# Refining a Nanobody Against a Hemerythrin-like Protein, One Edit at a Time

The target is a hemerythrin-like domain-containing protein from Gammaproteobacteria.

Target sequence: MMEEYDWLFHEHSIQEEMLEDCNEAANLLLWDECKETFNIMITMMKTHMALEEEVIYPAYERHPDLPQDPVKALRLEHDHLVQRFSDLYQILKKRNSEHLVSAIKLAILDLNHHHDKEEDFFPPMAGHLLLP

Starting nanobody, numbered sequentially along the chain shown: DVQLQASGGGSVQAGGSLRLSCVASQNIDDFILMGWYRQVPGSQRERVALIGKDRAAYAGSVEGRFTISRDNAKNSIYLQMNNLKPEDSAVYYCRARNRGVYWGQGTQVTVSS

Computed backbone of the complex, before any changes:
Amino acid sequence: MMEEYDWLFHEHSIQEEMLEDCNEAANLLLWDECKETFNIMITMMKTHMALEEEVIYPAYERHPDLPQDPVKALRLEHDHLVQRFSDLYQILKKRNSEHLVSAIKLAILDLNHHHDKEEDFFPPMAGHLLLP
Amino acid sequence: DVQLQASGGGSVQAGGSLRLSCVASQNIDDFILMGWYRQVPGSQRERVALIGKDRAAYAGSVEGRFTISRDNAKNSIYLQMNNLKPEDSAVYYCRARNRGVYWGQGTQVTVSS
Repeated sequence: MMEEYDWLFHEHSIQEEMLEDCNEAANLLLWDECKETFNIMITMMKTHMALEEEVIYPAYERHPDLPQDPVKALRLEHDHLVQRFSDLYQILKKRNSEHLVSAIKLAILDLNHHHDKEEDFFPPMAGHLLLP
Repeated sequence: DVQLQASGGGSVQAGGSLRLSCVASQNIDDFILMGWYRQVPGSQRERVALIGKDRAAYAGSVEGRFTISRDNAKNSIYLQMNNLKPEDSAVYYCRARNRGVYWGQGTQVTVSS
């Protein structure tokens, strides 16, 4: 099926949905559920980023006729995202609903923007050849 | 493979009651969150109620009228809907989350004035 070779970008959707679930749980003061969902999401995100940095980005970079600056920016965005989610976890530990919900909304925008860039630049590379 | 089976929809007059059921194919203690969502054609699905291990939360439009509950022995969650209004008419979906997200098939609720 088409979804099978697009599963990498499906993982983007899952990460975004899990972060939305964290936001909803925090807004409703379901703290244990928020923490558990967040921990699963961050583990998934880091594993996904490692795959991108080890396989996806290098496959793009081996094409010298493609712009290289966008993929360099994407690697930097990974570092920034890791830091943002580390900061989110510190806010979560304090259980301040208003602060966490506001910070998660900003992180959702950053994550969506990052994923949109990847999906725009990688569809020939990521959707079929790079993943089974 | 997780399966959710929703049931209990139907037609009622305004002010009436319905009880929705959602049976999971596995122990519902395995999920972080379960809940009910509803959708009117042409709109996004909206959250109606969520249930975690110890607590439940509701959309403001249904608070005081709807009650979500769980029965771990039957691997089920329920939505008791009282004092139904025409604006509650929608397809209702149950949802469960652990590492993945799972949706039941919808069950139609129609409230006539």

Every structure and every verdict on binding below is a prediction, computed from a modelled interface and not measured.

## 1. V101Y

The first edit replaced Val101, in the binder's CDR3, with tyrosine. The starting design had no reliably modelled pose, so the valine's contacts were unknown. With V101Y applied, binding to the target was presumably reduced, and the starting design remained the incumbent. Tyr101 could not be placed reliably either, so the contacts offered no explanation.

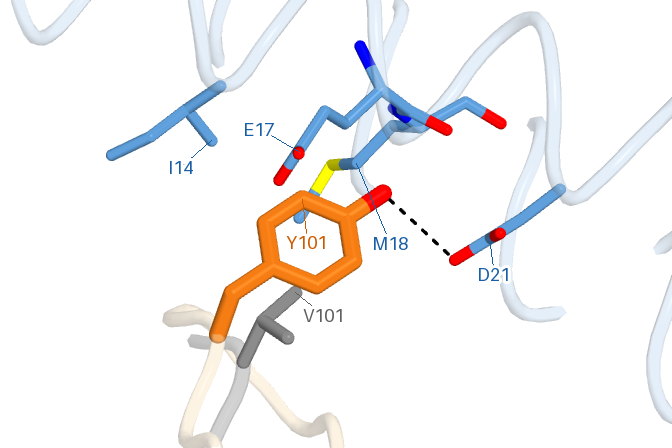
V101Y in close-up, with the old side chain in gray, the new one in orange and the target's Ile14, Glu17, Met18 and Asp21 in blue. Each close-up shows one of several predicted models, with close polar atoms joined by dashes; the text counts only contacts that most of the models share.

## 2. K53R

Lys53, in the binder's CDR2, became arginine. Its contacts in the incumbent were likewise unresolved. Predicted affinity class for K53R: improved. The variant became the incumbent. Arg53 was modelled with a backbone hydrogen bond to the target's Glu33 and a salt bridge to its Glu36. Both residues carry a positive charge, but arginine's broader charged group may have paired more readily with this acidic patch.

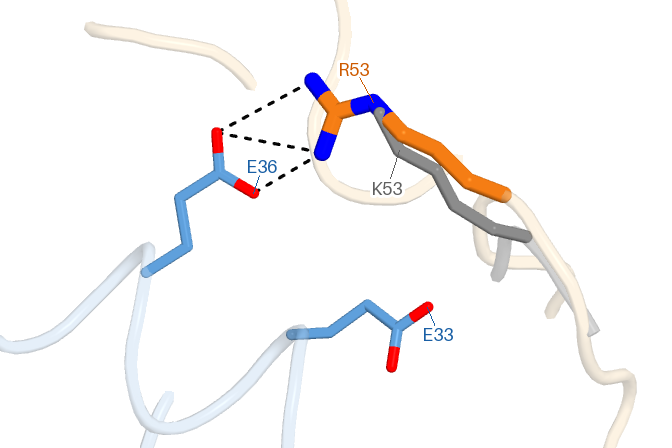
K53R beside the target's Glu33 and Glu36.

## 3. R95N

Arg95, in the binder's CDR3, formed a salt bridge with the target's Asp21; this edit put asparagine in its place. R95N, predicted call: far worse. The incumbent stayed. Asn95 had no dependable placement. Asparagine is polar but uncharged, so the likely cost was the loss of the charge pairing with Asp21.

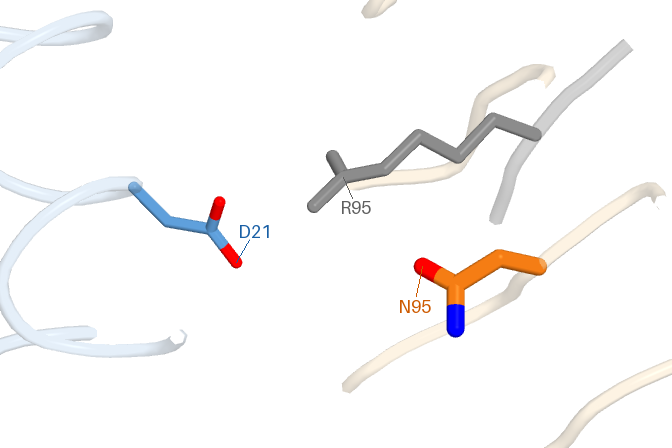
R95N beside the target's Asp21.

## 4. G52D

Gly52, in the binder's CDR2, made only slight contact with the target's Glu33. The edit gave this position an aspartate side chain. With G52D, the predicted hold of the binder on the target loosened greatly, and the incumbent was kept. No trustworthy contacts were modelled for Asp52. Two things may have counted against it: a side chain where there had been none, and a negative charge close to Glu33.

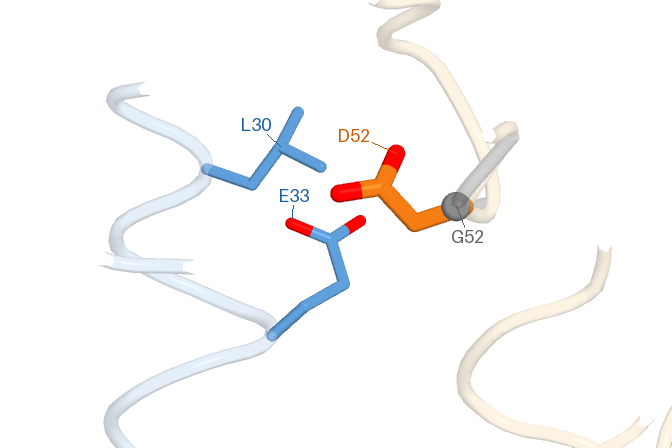
G52D laid onto the incumbent's pose, near the target's Leu30 and Glu33.

## 5. R97Y

Arg97, in the binder's CDR3, bridged to the target's Glu17 and Asp21 and lay against Met18. It was exchanged for tyrosine. Carrying R97Y, the binder was predicted to form a far weaker interaction with the target than the incumbent did, so the edit was dropped. Tyr97 lacked a reliable pose. Its bulky, rigid aromatic ring may have been hard to accommodate here.

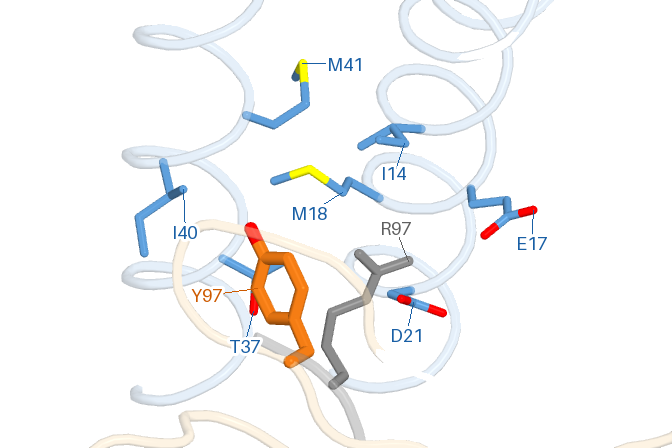
R97Y among the target's Ile14, Glu17, Met18, Asp21, Thr37, Ile40 and Met41.

## 6. R97Q

The same arginine, with the same contacts to Glu17, Asp21 and Met18, was next replaced by glutamine. The R97Q variant was predicted to bind the target more avidly than the incumbent, and it took over that role. Gln97 still rested on the target's Met18 and now hydrogen-bonded to its Thr37. Elsewhere, the binder's Arg95 gained a salt bridge to Glu17, while its Leu50 lost contact with the target's Leu30. A likely reason is that a neutral, polar side chain suited Thr37 and left the acidic residues to Arg95.

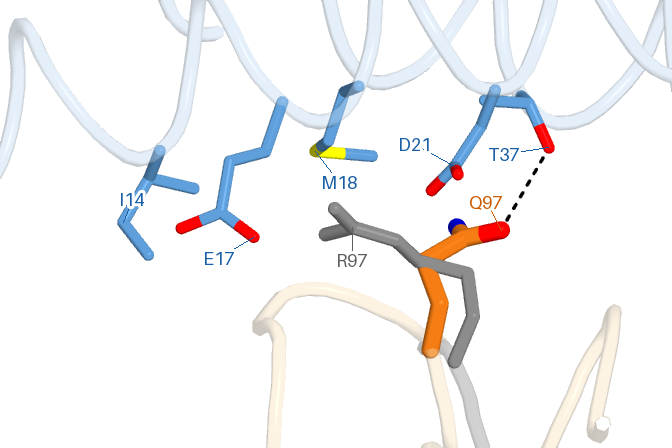
R97Q among the target's Ile14, Glu17, Met18, Asp21 and Thr37.

## 7. L33K + D54Q

Two edits arrived together. Leu33, in the binder's CDR1, lay against the target's Glu33 and became lysine; Asp54, in CDR2, grazed the same glutamate and became glutamine. With L33K + D54Q applied, binding was presumably reduced by a wide margin, and the incumbent stood. Neither new residue was placed with confidence. Swapping a nonpolar leucine for a charged lysine may have cost buried surface, but the two edits were never separated, so neither can be blamed alone.

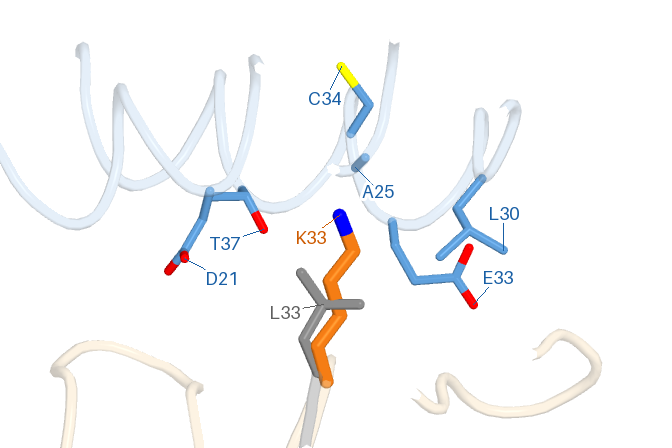
L33K laid onto the incumbent's pose, near the target's Asp21, Ala25, Leu30, Glu33, Cys34 and Thr37.

## 8. V101Y

V101Y returned, this time on an incumbent carrying R53 and Q97. Here Val101 nestled against the target's Ile14 and Glu17. Predicted affinity class for V101Y: compromised. The valine was retained. Tyr101 actually showed more polar contacts: its side chain hydrogen-bonded to the backbone of Glu17 and Met18 and to Asp21, and it touched all three residues. It did lose Ile14. The listed contacts do not explain the result; the bulk of the ring may have carried a cost they do not show.

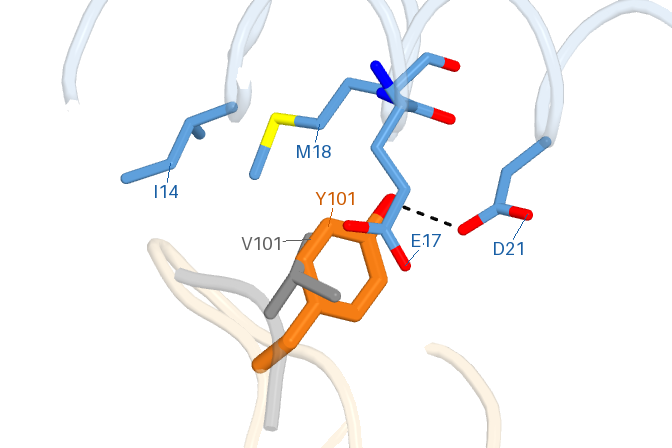
V101Y on the new incumbent, with the target's Ile14, Glu17, Met18 and Asp21.

## 9. I32V

Ile32, in the binder's CDR1, sat against the target's Glu33 and Glu36. The edit trimmed it to valine. I32V, predicted call: better. The variant became the incumbent. Val32 kept both contacts, and the binder's Arg99 newly reached the target's Ile40. Valine is slightly smaller but equally nonpolar, so it may simply have fitted a little more easily.

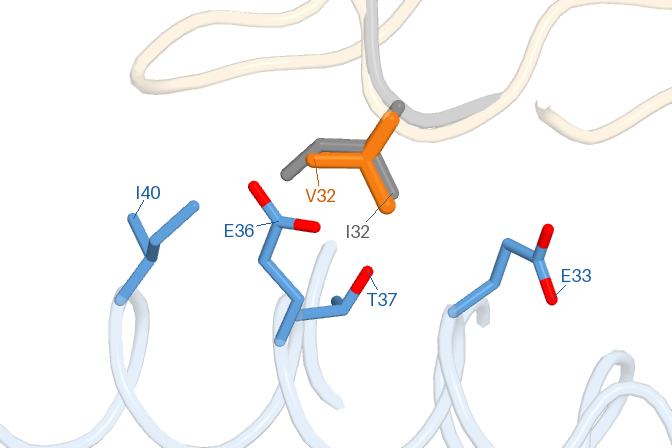
I32V near the target's Glu33, Glu36, Thr37 and Ile40.

## 10. G52N

Gly52, still in only light contact with the target's Glu33, was changed to asparagine. With G52N, the predicted hold of the binder on the target loosened greatly, and glycine stayed. Asn52 had no dependable pose. Asparagine carries no charge, so repulsion from Glu33 cannot be the reason here; the added bulk of any side chain is the likelier problem.

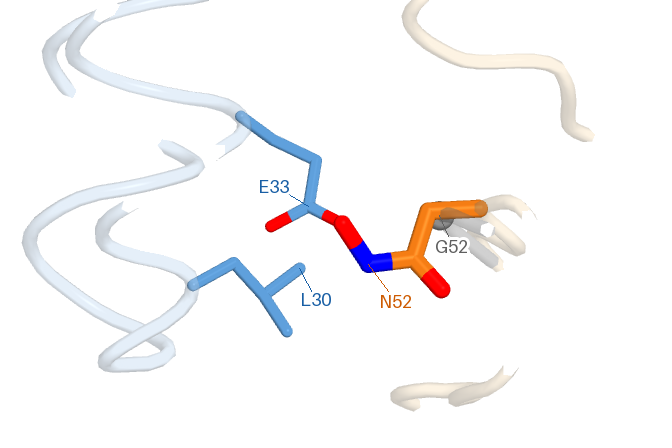
G52N near the target's Leu30 and Glu33.

## 11. N98K + V101Y

Two CDR3 residues changed at once. Asn98 brushed the target's Met18 and Ile40, and Val101 lay against Ile14 and Glu17. Carrying N98K + V101Y, the binder was predicted to form a far weaker interaction than the incumbent's, and neither edit was kept. Lys98 made the same faint contacts as before. Tyr101 touched Glu17, Met18 and Asp21, with a hydrogen bond to Asp21, while Arg99 lost Ile40. The tyrosine's bulk may have contributed, but this variant leaves the share owed to N98K open.

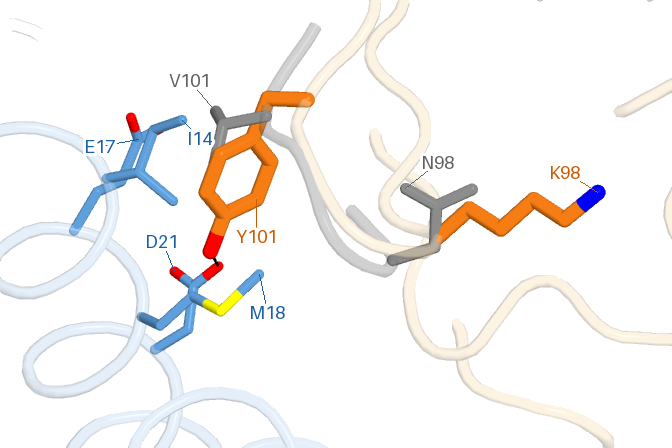
N98K and V101Y with the target's Ile14, Glu17, Met18 and Asp21.

## 12. A57S + V101Y

Ala57, in the binder's CDR2, rested on the target's Leu28 and became serine; Val101, against Ile14 and Glu17, became tyrosine. The A57S + V101Y variant was predicted to bind the target less avidly than the incumbent, which stayed in place. Ser57 kept its contact with Leu28. Tyr101 hydrogen-bonded to the backbone of Glu17 and Met18 and to Asp21, touching all three, but Arg99 again lost Ile40. Serine's added polarity offered nothing obvious to Leu28, though its separate effect is unknown.

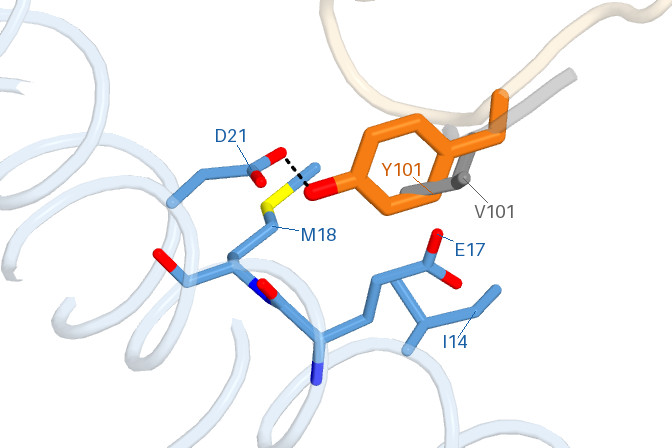
V101Y, from the paired variant, with the target's Ile14, Glu17, Met18 and Asp21.

## 13. R99N

Arg99, in the binder's CDR3, lay against the target's Ile40 and was replaced by asparagine. With R99N applied, binding was presumably maintained at about the same level, and the incumbent was left unchanged. Asn99 made only faint contacts, with Ile14, Met18, Ile40 and Met44. Arg99 had no charged partner in the model, which may be why losing its charge mattered little.

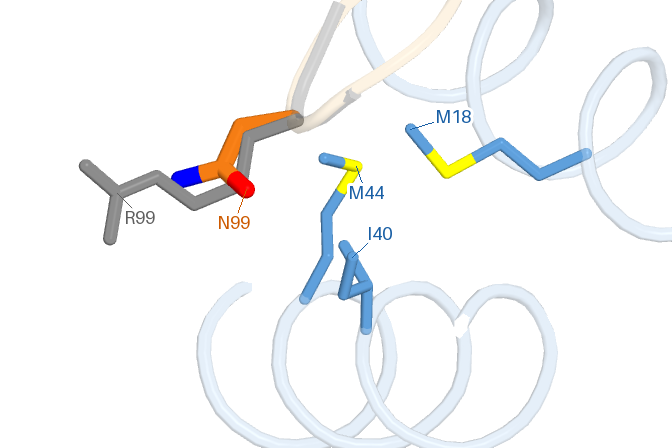
R99N near the target's Met18, Ile40 and Met44.

## 14. Q97L

Gln97 touched the target's Met18 and Thr37 and hydrogen-bonded to Thr37. This edit made it leucine. Predicted affinity class for Q97L: compromised. Glutamine stayed. Leu97 rested on Asp21 and Thr37 and no longer met Met18, and Arg99 lost Ile40. A leucine side chain cannot hydrogen-bond, so the lost link to Thr37 is a plausible cause.

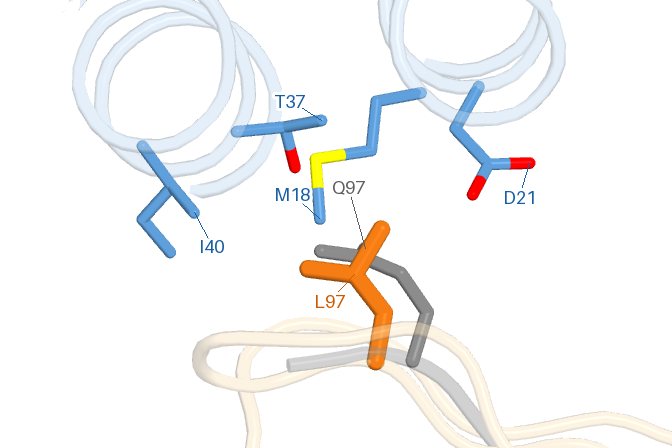
Q97L near the target's Met18, Asp21, Thr37 and Ile40.

## 15. R95D

Arg95, now bridged to both Glu17 and Asp21 of the target, was changed to aspartate. R95D, predicted call: far worse. The arginine remained. Asp95 could not be placed reliably. The edit reversed the charge facing two acids, so repulsion probably replaced attraction.

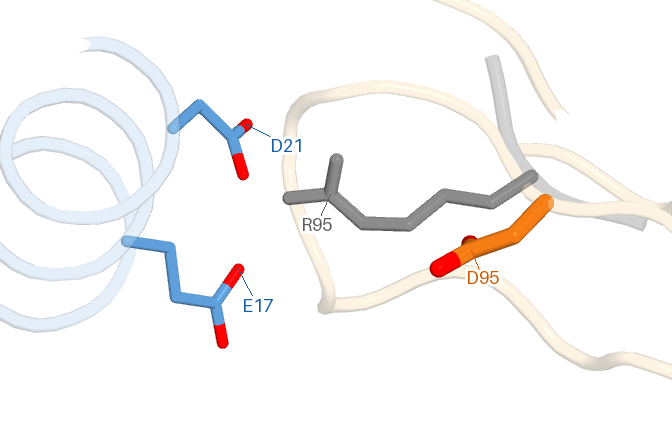
R95D beside the target's Glu17 and Asp21.

## 16. V101Y

V101Y was now made alone on the incumbent carrying Val32, where Val101 lay against the target's Ile14 and Glu17. With V101Y, the predicted hold on the target loosened greatly, and valine stayed. Tyr101 kept both contacts, but Gln97 lost its hydrogen bond to Thr37 and Arg99 lost Ile40. The larger ring may have disturbed its neighbours in the loop.

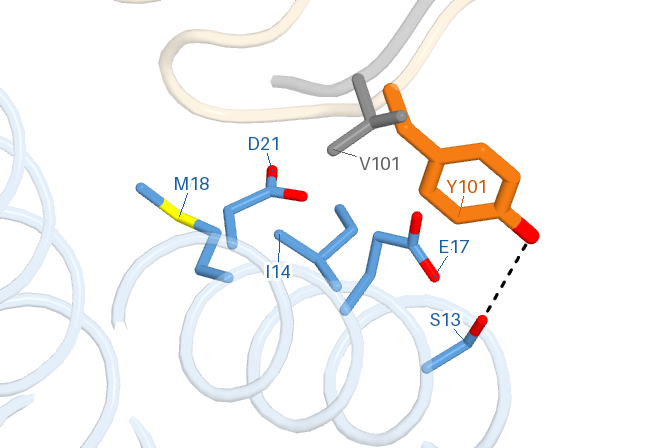
V101Y on the incumbent carrying Val32, with the target's Ser13, Ile14, Glu17, Met18 and Asp21.

## 17. R53H + R95H

Two arginines became histidine together: Arg53, which made a backbone hydrogen bond to the target's Glu33 and a salt bridge to Glu36, and Arg95, which bridged to Glu17 and Asp21. Carrying R53H + R95H, the binder was predicted to form a stronger interaction with the target than the incumbent did, and both edits were carried forward. His53 kept the backbone bond, rested on Glu33 and hydrogen-bonded to Glu36. His95 hydrogen-bonded to Asp21 and lay against it. Leu50 gained Glu24, Gln97 gained Asp21 and Val101 gained Met18. Histidine's smaller ring can both hydrogen-bond and make close contact, which may have helped, but the edits were not tested apart.

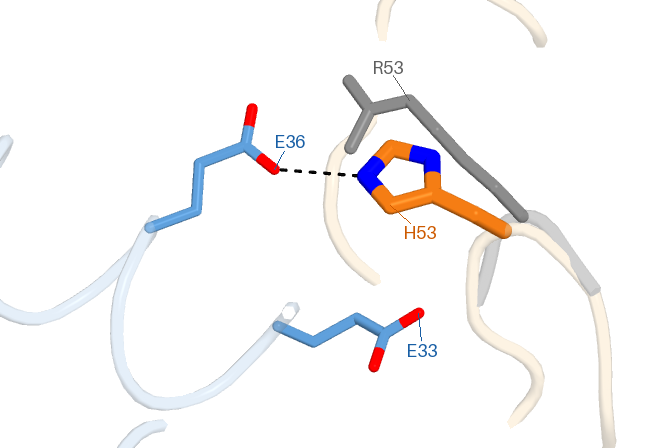
R53H beside the target's Glu33 and Glu36.

## The final design

The last incumbent was the overall best, predicted to bind far better than the starting design, with a modelled interface of moderate confidence. It carried I32V, K53H, R95H and R97Q.

Final nanobody: DVQLQASGGGSVQAGGSLRLSCVASQNIDDFVLMGWYRQVPGSQRERVALIGHDRAAYAGSVEGRFTISRDNAKNSIYLQMNNLKPEDSAVYYCHAQNRGVYWGQGTQVTVSS

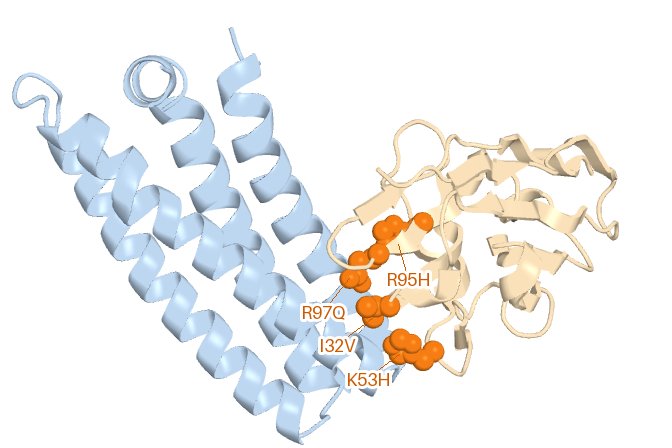
The whole final complex, with the target in pale blue, the binder in pale orange and the side chains that differ from the start as orange spheres.

## What this target wants from a binder

The modelled site is a helical surface rich in acids, with nonpolar patches between them. At positions 53 and 95, the predictions favored side chains that can pair or hydrogen-bond with acids. Arginine served at both, and the histidine pair scored better still, though which histidine helped is unknown. At 95, asparagine and aspartate both fared far worse.

Position 97 favored glutamine, which can reach Thr37 while touching Met18; arginine, leucine and tyrosine were all predicted to be poorer. Position 101 favored compact, nonpolar valine. Tyrosine there lost ground in every variant, even when it gained hydrogen bonds, a reminder that more contacts need not mean stronger predicted binding.

Position 52 favored glycine, since both side chains tried there were strongly disfavored. Valine at 32 was preferred to isoleucine, and Leu33 is best left alone, though the evidence comes only from a paired change. Position 99 looked tolerant.

Several contacts were never tested by an edit but support the final model: Arg47 with Glu24 and Leu28, Leu50 with Glu24, Leu28 and Leu30, Arg55 with Leu29 and Leu30, and Trp103 with Glu17. Ala57, against Leu28, changed only alongside V101Y. Keeping these residues is the cautious choice. Overall, the predictions favor small nonpolar residues where space is tight, hydrogen-bonding or positive ones facing the acids, and no added negative charge or bulk at the close contacts.